# Fitting a nanobody to a Buttiauxella DUF5405 protein

A surface that mixes charged, polar and greasy groups poses an awkward problem: a binder has to cover the hydrocarbon without leaving the polar atoms stripped of water and short of partners. This site on the DUF5405 domain-containing protein from Buttiauxella was such a surface, with isoleucine, valine and histidine on strands, and arginines, asparagine and tyrosine in loops.

Target sequence: MSNRRIIVKNWYAVSKLNGSFVLADVKHDKDTGAVSYPTVAIYSSELKLISDLINLMVKRAIFLKRVNNANELLKEINHCGELCQTAMNKINNIEG

Starting nanobody: EVQLVESGGGLVQAGGSLRLSCVASGIDYTFEVAAWYRQPPGNERDWVATILGDDTHYADSVKGRFTVSRDNAKNTLYLQMNSLEPEDTATYYCWDDLYDIWGQGTLVTVSS

Here is the predicted structure of the unmutated complex.
């Protein structure tokens, strides 16, 4: 089992712990350089994690004005989906 | 076991440049979250630069002069230091988040 923490869009980290999926924020302290990963949620389902993570990333992109119309929204959703697939492939790289 | 080994330190005149390397040993090692710190003589260890996924962050004192980067094919973290000042004199350490380990340090001395 891999405990590797995978950074997604530099905002979130995902990992697998005891068969569950952990979603965390990524926080960097600009005074000390410390990096921390406060837990956002824990999931028993890969699908639930991916669904929530895409939603969170898209909402944040809209809030930050990186997405301003429907066309950009569709592109962002597809991009976030690809990032999630890549992250899950890295977490699930051991065949059981 | 994973070990970090820094290199590239030395004596350089003010205004000069150095590139530090931090080589990781170990099977399947990759730098995802890693940092450079430095300890000036007689002082505490200070944060210099962080690589965090695709983002980089820098202490105010080194912004615009230092660049952190990595080459994961070589399991190496770099610190490019330009426009060096005597205040940059320190032992430079690399740190890796995954294993929470430090290298042994490499001394950089900047003379005027």
């Amino acid at each position: 089992m891999s405990n590797r923490r995978i950074i997604v869009k530099n905002w979130y980290a995902v990992s697998k712990l005891n068969g569950s999926f952990v979603l965390a924020d990524v926080k960097h302290d600009k005074d000390t350089g410390a990096v921390s990963y406060p837990t956002v949620a824990i999931y028993s389902s890969e699908l639930k994690l991916i669904s929530d993570l895409i939603n969170l990333m898209v909402k944040r992109a809209i809030f930050l004005k990186r997405v301003n119309n429907a066309n950009e929204l569709l592109k962002e959703i597809n991009h976030c989906g690809e990032l999630c697939q890549t992250a899950m492939n890295k977490i699930n790289n051991i065949e059981g | 076991e994973v070990q970090l080994v820094e290199s590239g330190g030395g004596l350089v005149q003010a205004g000069g440049s150095l590139r530090l390397s931090c080589v990781a040993s170990g099977i399947d090692y990759t730098f995802e979250v890693a940092a450079w710190y430095r300890q000036p003589p007689g002082n505490e260890r200070d944060w210099v630069a962080t690589i965090l996924g695709d983002d980089t962050h820098y202490a105010d004192s080194v912004k615009g002069r230092f660049t952190v980067s990595r080459d994961n094919a070589k399991n190496t973290l770099y610190l490019q230091m330009n426009s060096l000042e005597p205040e940059d004199t320190a032992t430079y350490y690399c740190w890796d988040d995954l294993y929470d380990i430090w290298g042994q340090g490499t001394l950089v001395t900047v003379s005027s």

All structures and outcomes here were computed, and none was checked by experiment. Residues are numbered sequentially along each chain, without an antibody numbering scheme.

The starting nanobody used all three binding loops, or CDRs. CDR1 lay against target Ile7 and Val35, CDR2 met target Asn10, Val26 and His28, and CDR3 reached target Arg5 and Tyr37. Each mutant was built on the baseline, the best design up to that point, and compared with it.

1. D97E, in CDR3, was predicted to be damaging. Binder Asp97 had formed a salt bridge with target Arg5, and had both hydrogen-bonded to and rested against target Tyr37. With glutamate, the complex could not be modelled reliably. Since the charge was unchanged, the extra methylene may have pushed the carboxylate out of register with its partners. The starting design remained the baseline.

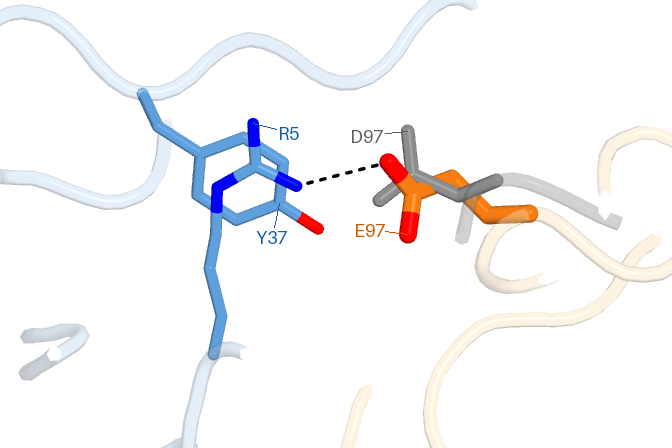
D97E beside target Arg5 and Tyr37, with the old side chain in gray, the new one in orange and target residues in blue. Here and below, any dashes link polar atoms that lie close in one sampled model; the text follows the consensus of the predictions, so the two can differ.

2. D28T+T30D, in CDR1, left predicted affinity about the same. Binder position 28 had no lasting contact with either side chain. Binder Thr30 had only grazed target Arg4, whereas Asp30 formed a salt bridge with it. An exposed ion pair often barely repays the water it displaces, which could explain the lack of gain. Neither mutation was kept.

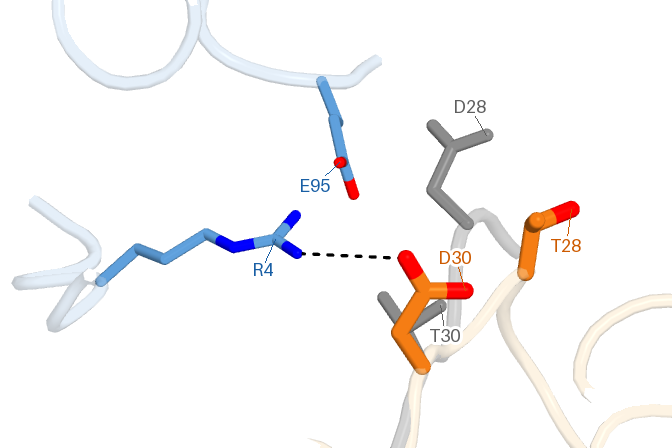
D28T+T30D with target Arg4 and Glu95.

3. With D55L, in CDR2, the modelled interface deteriorated. Binder Asp55 had sat against target Asn10 and hydrogen-bonded to it, while the leucine mutant found no dependable placement and was dropped. Leucine's side chain offers an amide no hydrogen bond, so lost polarity or added bulk was a plausible cause.

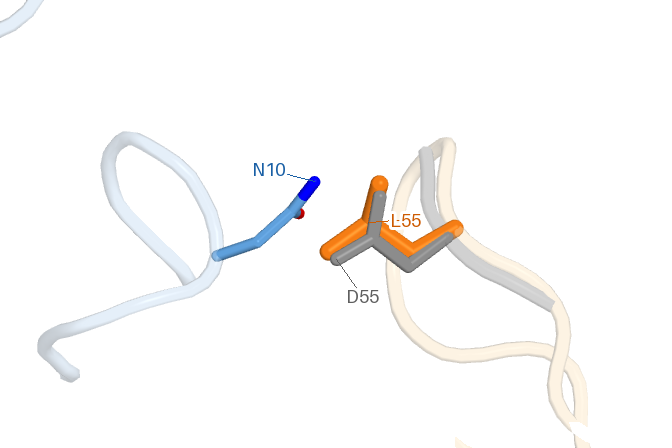
D55L, laid onto the earlier design's pose, next to target Asn10.

4. D55S increased predicted affinity. Binder Ser55 preserved both the hydrogen bond and the close contact with target Asn10, although binder Val33 lost its contact with target Val35. The contacts alone did not explain the gain, but a small neutral hydroxyl may cost less to pull out of water than a carboxylate. This mutant became the baseline.

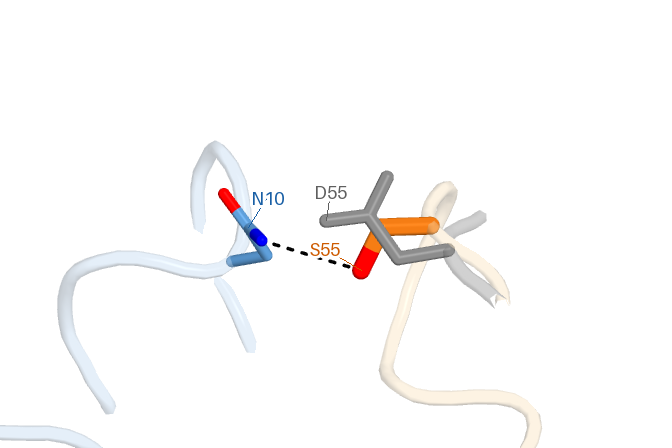
D55S next to target Asn10.

5. L98I, in CDR3, decreased predicted affinity. Binder Leu98 had leaned on target Arg4, and with isoleucine no convincing binding arrangement emerged. The two residues are isomers, but isoleucine branches closer to the backbone, a shape that this version of the loop may have accommodated poorly. The baseline kept its leucine.

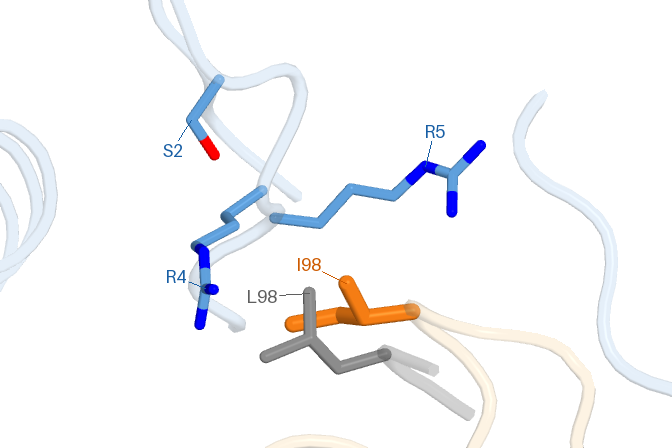
L98I with target Ser2, Arg4 and Arg5.

6. H57Y+Y99D, spanning CDR2 and CDR3, was predicted to be tolerated, with no clear gain. Binder His57 had rested on target His28. The larger Tyr57 kept that contact, reached target Lys30 and hydrogen-bonded to target Asn10, while binder position 99 had no stable partner before or after. The added contacts brought no evident benefit, and the pair was set aside.

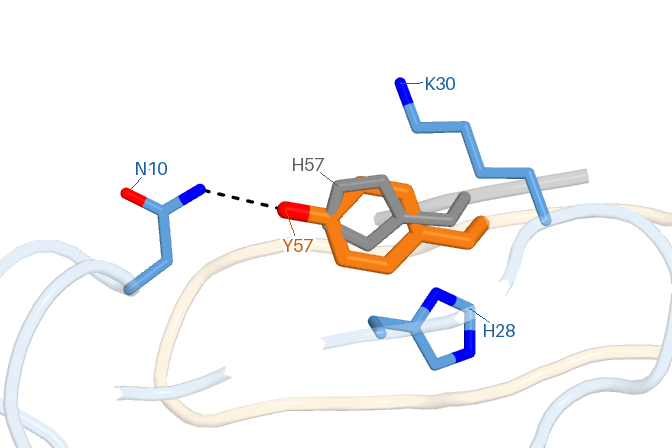
H57Y with target Asn10, His28 and Lys30.

7. Y99D alone left the modelled interface about as good as the baseline. Unlike the tyrosine, binder Asp99 hydrogen-bonded to target Ser2. Meanwhile, packing was lost between binder Leu52 and target His28, and between binder Ser55 and target Asn10. The gain and the losses may have cancelled, and the baseline stood.

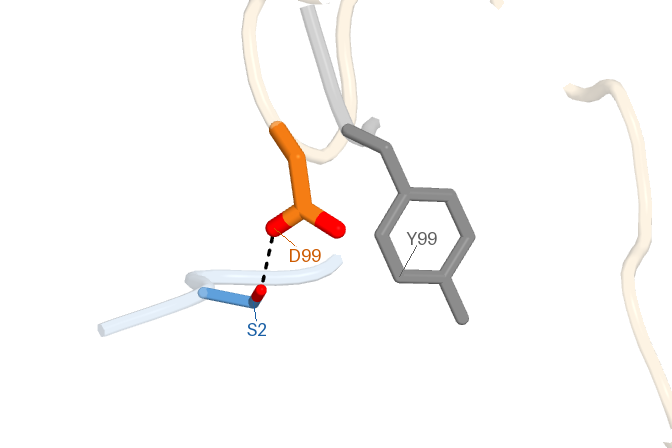
Y99D beside target Ser2.

8. L52V+S55V, both in CDR2, was predicted to be severely damaging. Binder Leu52 had covered target Val26 and His28, and binder Ser55 had hydrogen-bonded to target Asn10. The mutant could not be placed with confidence and was discarded. One valine shortened a hydrophobic side chain and the other removed a hydroxyl, so either or both could have been responsible.

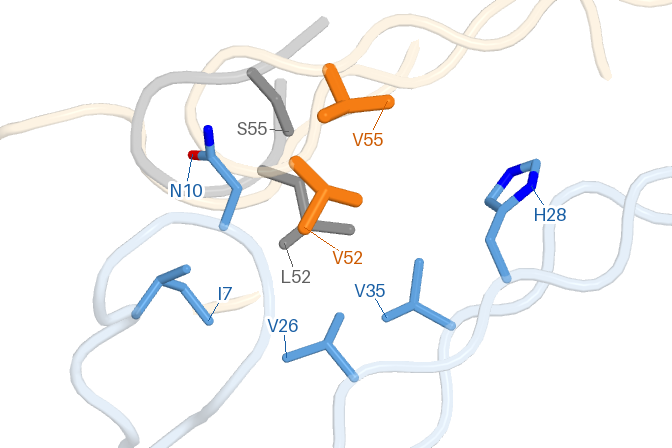
L52V+S55V with target Ile7, Asn10, Val26, His28 and Val35.

9. After L52F, predicted affinity decreased sharply. The fit of binder Leu52 against target Val26 and His28 gave way to an uncertain complex. Phenylalanine is also hydrophobic, so the likely difficulty was fitting a larger, rigid ring into that space. The mutation was not retained.

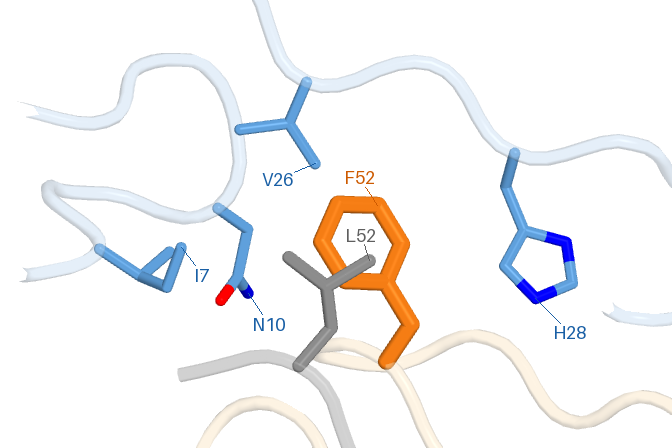
L52F with target Ile7, Asn10, Val26 and His28.

10. L52I+H57Y was predicted to be advantageous. Binder Ile52 kept leucine's contacts with target Val26 and His28 and added target Asn10 and Val35. Binder Tyr57 stayed on target His28 and hydrogen-bonded to target Asn10. Elsewhere, binder Val33 regained target Val35, while binder Glu32 lost a hydrogen bond to the backbone of target Ile7. Tyrosine's neutral showing in mutant 6 hinted that isoleucine mattered, but neither mutation was tested alone. Both joined D55S in the baseline.

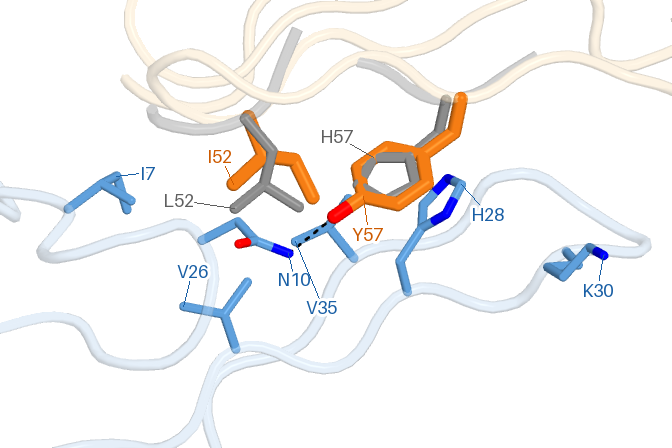
L52I+H57Y with target Ile7, Asn10, Val26, His28, Lys30 and Val35.

11. I52V made the modelled interface deteriorate badly. Binder Ile52 had spanned target Asn10, Val26, His28 and Val35, whereas valine yielded no trustworthy model of the complex. Valine has the same branching with one carbon fewer, which suggested that reach was important here. Isoleucine stayed.

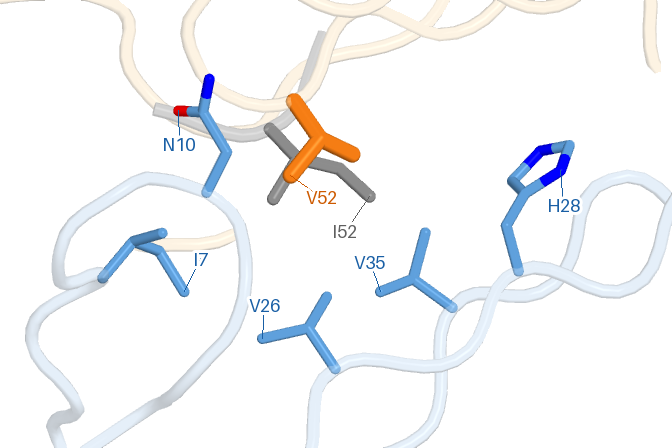
I52V among target Ile7, Asn10, Val26, His28 and Val35.

12. E32D+T50I+G53R+L98I, spread over all three CDRs, greatly decreased predicted affinity. Binder Glu32 and Gly53 had only brushed target Ile7, binder Thr50 had touched and hydrogen-bonded to target His28, and binder Leu98 had lain against target Arg4. The mutant had no reliable placement and was rejected. Losing the threonine hydroxyl or crowding an arginine into a glycine's space could each have hurt, but the effects could not be separated.

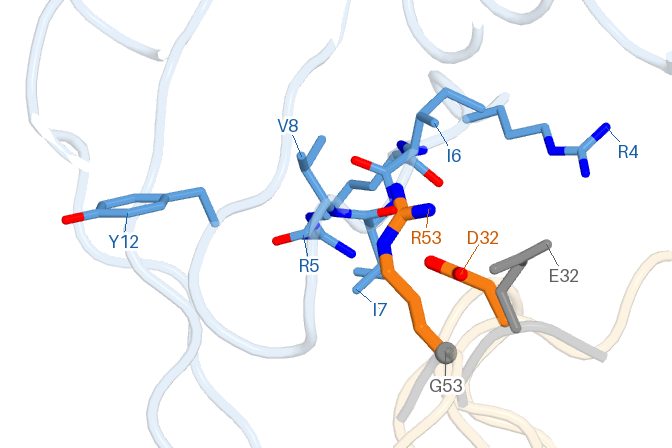
G53R and E32D, laid onto the earlier design's pose, with target Arg4, Arg5, Ile6, Ile7, Val8 and Tyr12.

13. I52Q+S55L was predicted to be highly damaging. It put a polar amide where binder Ile52 had met target Val26, Val35 and their neighbors, and a hydrocarbon where binder Ser55 had hydrogen-bonded to target Asn10. No credible binding mode was found, possibly because the polarity was mismatched at both positions. The baseline was unchanged.

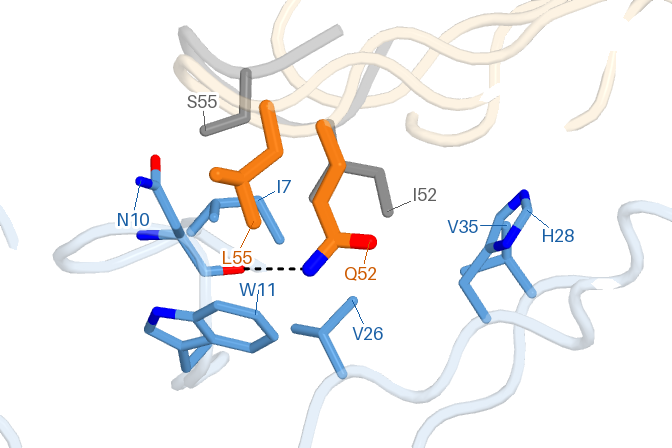
I52Q+S55L with target Ile7, Asn10, Trp11, Val26, His28 and Val35.

14. With I52N, predicted affinity decreased steeply. The broad contact of binder Ile52 around target Val26 was replaced by a complex too uncertain to interpret, and the mutant was dropped. Asparagine is not far from isoleucine in size but is polar. Together with the valine and phenylalanine results, this pointed to a need for a medium-sized aliphatic side chain.

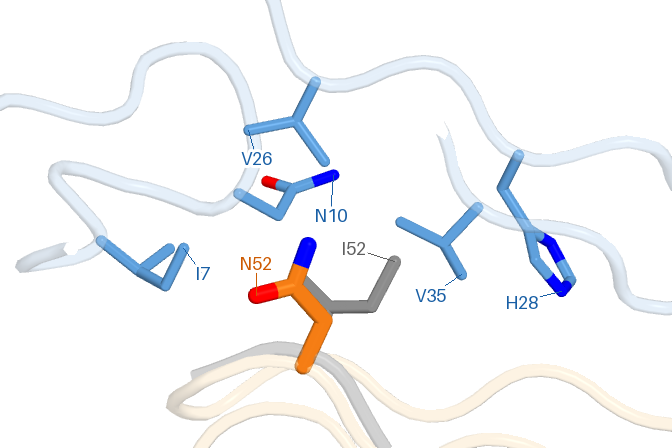
I52N, laid onto the earlier design's pose, with target Ile7, Asn10, Val26, His28 and Val35.

15. Y29F+D97G+L98I+Y99D improved the modelled interface. Binder Gly97 gave up the salt bridge to target Arg5 and held target Tyr37 through a backbone hydrogen bond. Binder Ile98 extended beyond target Arg4 to Arg5, Ile7 and Tyr37. Previously unengaged binder positions converged on target Arg4, with Phe29 in CDR1 lying against it and Asp99 forming a salt bridge. Binder Thr30 added a backbone hydrogen bond to the same arginine, binder Glu32 settled on target Ile7, and binder Trp95 met target Val35 as Ile52 let go of it. L98I alone had been unfavorable, so a flexible glycine next door may have let it fit, though no mutant isolated that effect. All four mutations were carried forward.

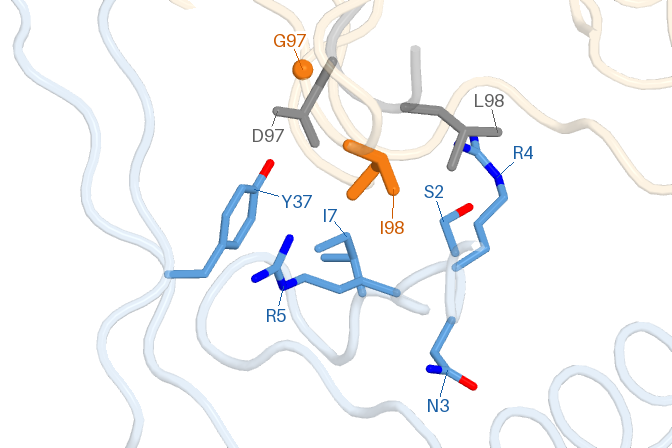
L98I and D97G with target Ser2, Asn3, Arg4, Arg5, Ile7 and Tyr37.

16. T30D+W95Q, in CDR1 and CDR3, increased predicted affinity. Binder Asp30 kept the backbone hydrogen bond to target Arg4, while binder Gln95 lost tryptophan's contact with target Val35 and found no steady replacement. Binder Asp54 recovered a backbone hydrogen bond to target Asn10. Extra negative charge near the arginine may have helped, but the contacts did not clearly explain the gain or assign it to either mutation. Both entered the baseline.

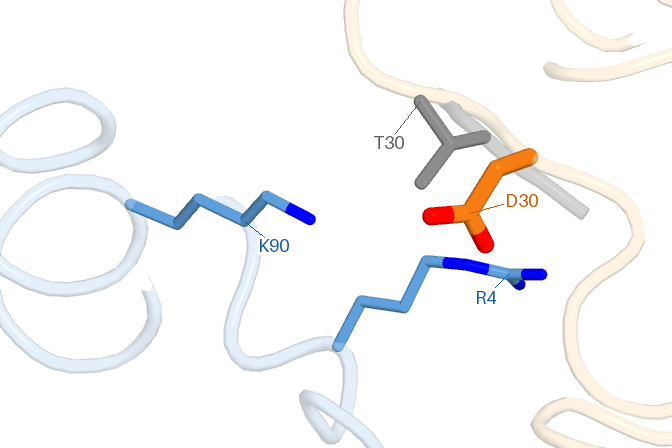
T30D with target Arg4 and Lys90.

Mutant 16 was the best design overall, with a confidently predicted interface far better than that of the starting nanobody. It carried Y29F+T30D+L52I+D55S+H57Y+W95Q+D97G+L98I+Y99D.

Final nanobody: EVQLVESGGGLVQAGGSLRLSCVASGIDFDFEVAAWYRQPPGNERDWVATIIGDSTYYADSVKGRFTVSRDNAKNTLYLQMNSLEPEDTATYYCQDGIDDIWGQGTLVTVSS

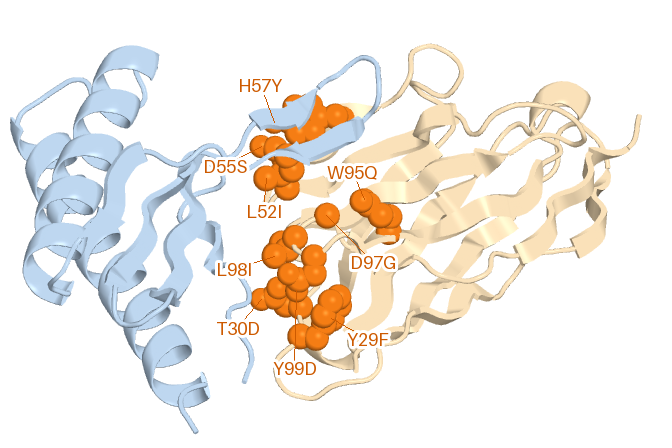
The whole final complex, with the target in pale blue, the binder in pale orange and side chains that differ from the start as orange spheres.

The predictions favored a binder that surrounded target Arg4 with both charge and nonpolar surface. In the final model, binder Asp96 and Asp99 supplied salt bridges, Asp30 a backbone hydrogen bond, and Phe29 and Ile98 the packing. Binder Ile98 also reached target Arg5 and Ile7, while the backbone of binder Gly97 bonded to target Tyr37. These residues were favored in combination, since neither L98I nor Y99D helped alone.

Across the rest of the site, the models favored closely fitted hydrophobic groups alongside hydrogen-bonding ones. Binder position 52 suited isoleucine or leucine against target Val26 and His28. Binder Thr50, Tyr57 and framework Trp47 gathered around that histidine, and binder Val33 covered target Ile7 and Val35. The binder's own framework Tyr37 hydrogen-bonded to the backbone of target Thr32 and Gly33. Near target Asn10, a small polar serine was preferred at binder position 55, although it was not among the final contacts.

The predictions argued against a shorter, aromatic or polar residue at binder position 52, a hydrophobic one at 55, and a longer acid at 97. They favored matching length and shape as well as chemistry, because at this site a single carbon added or removed could be enough to lower predicted affinity.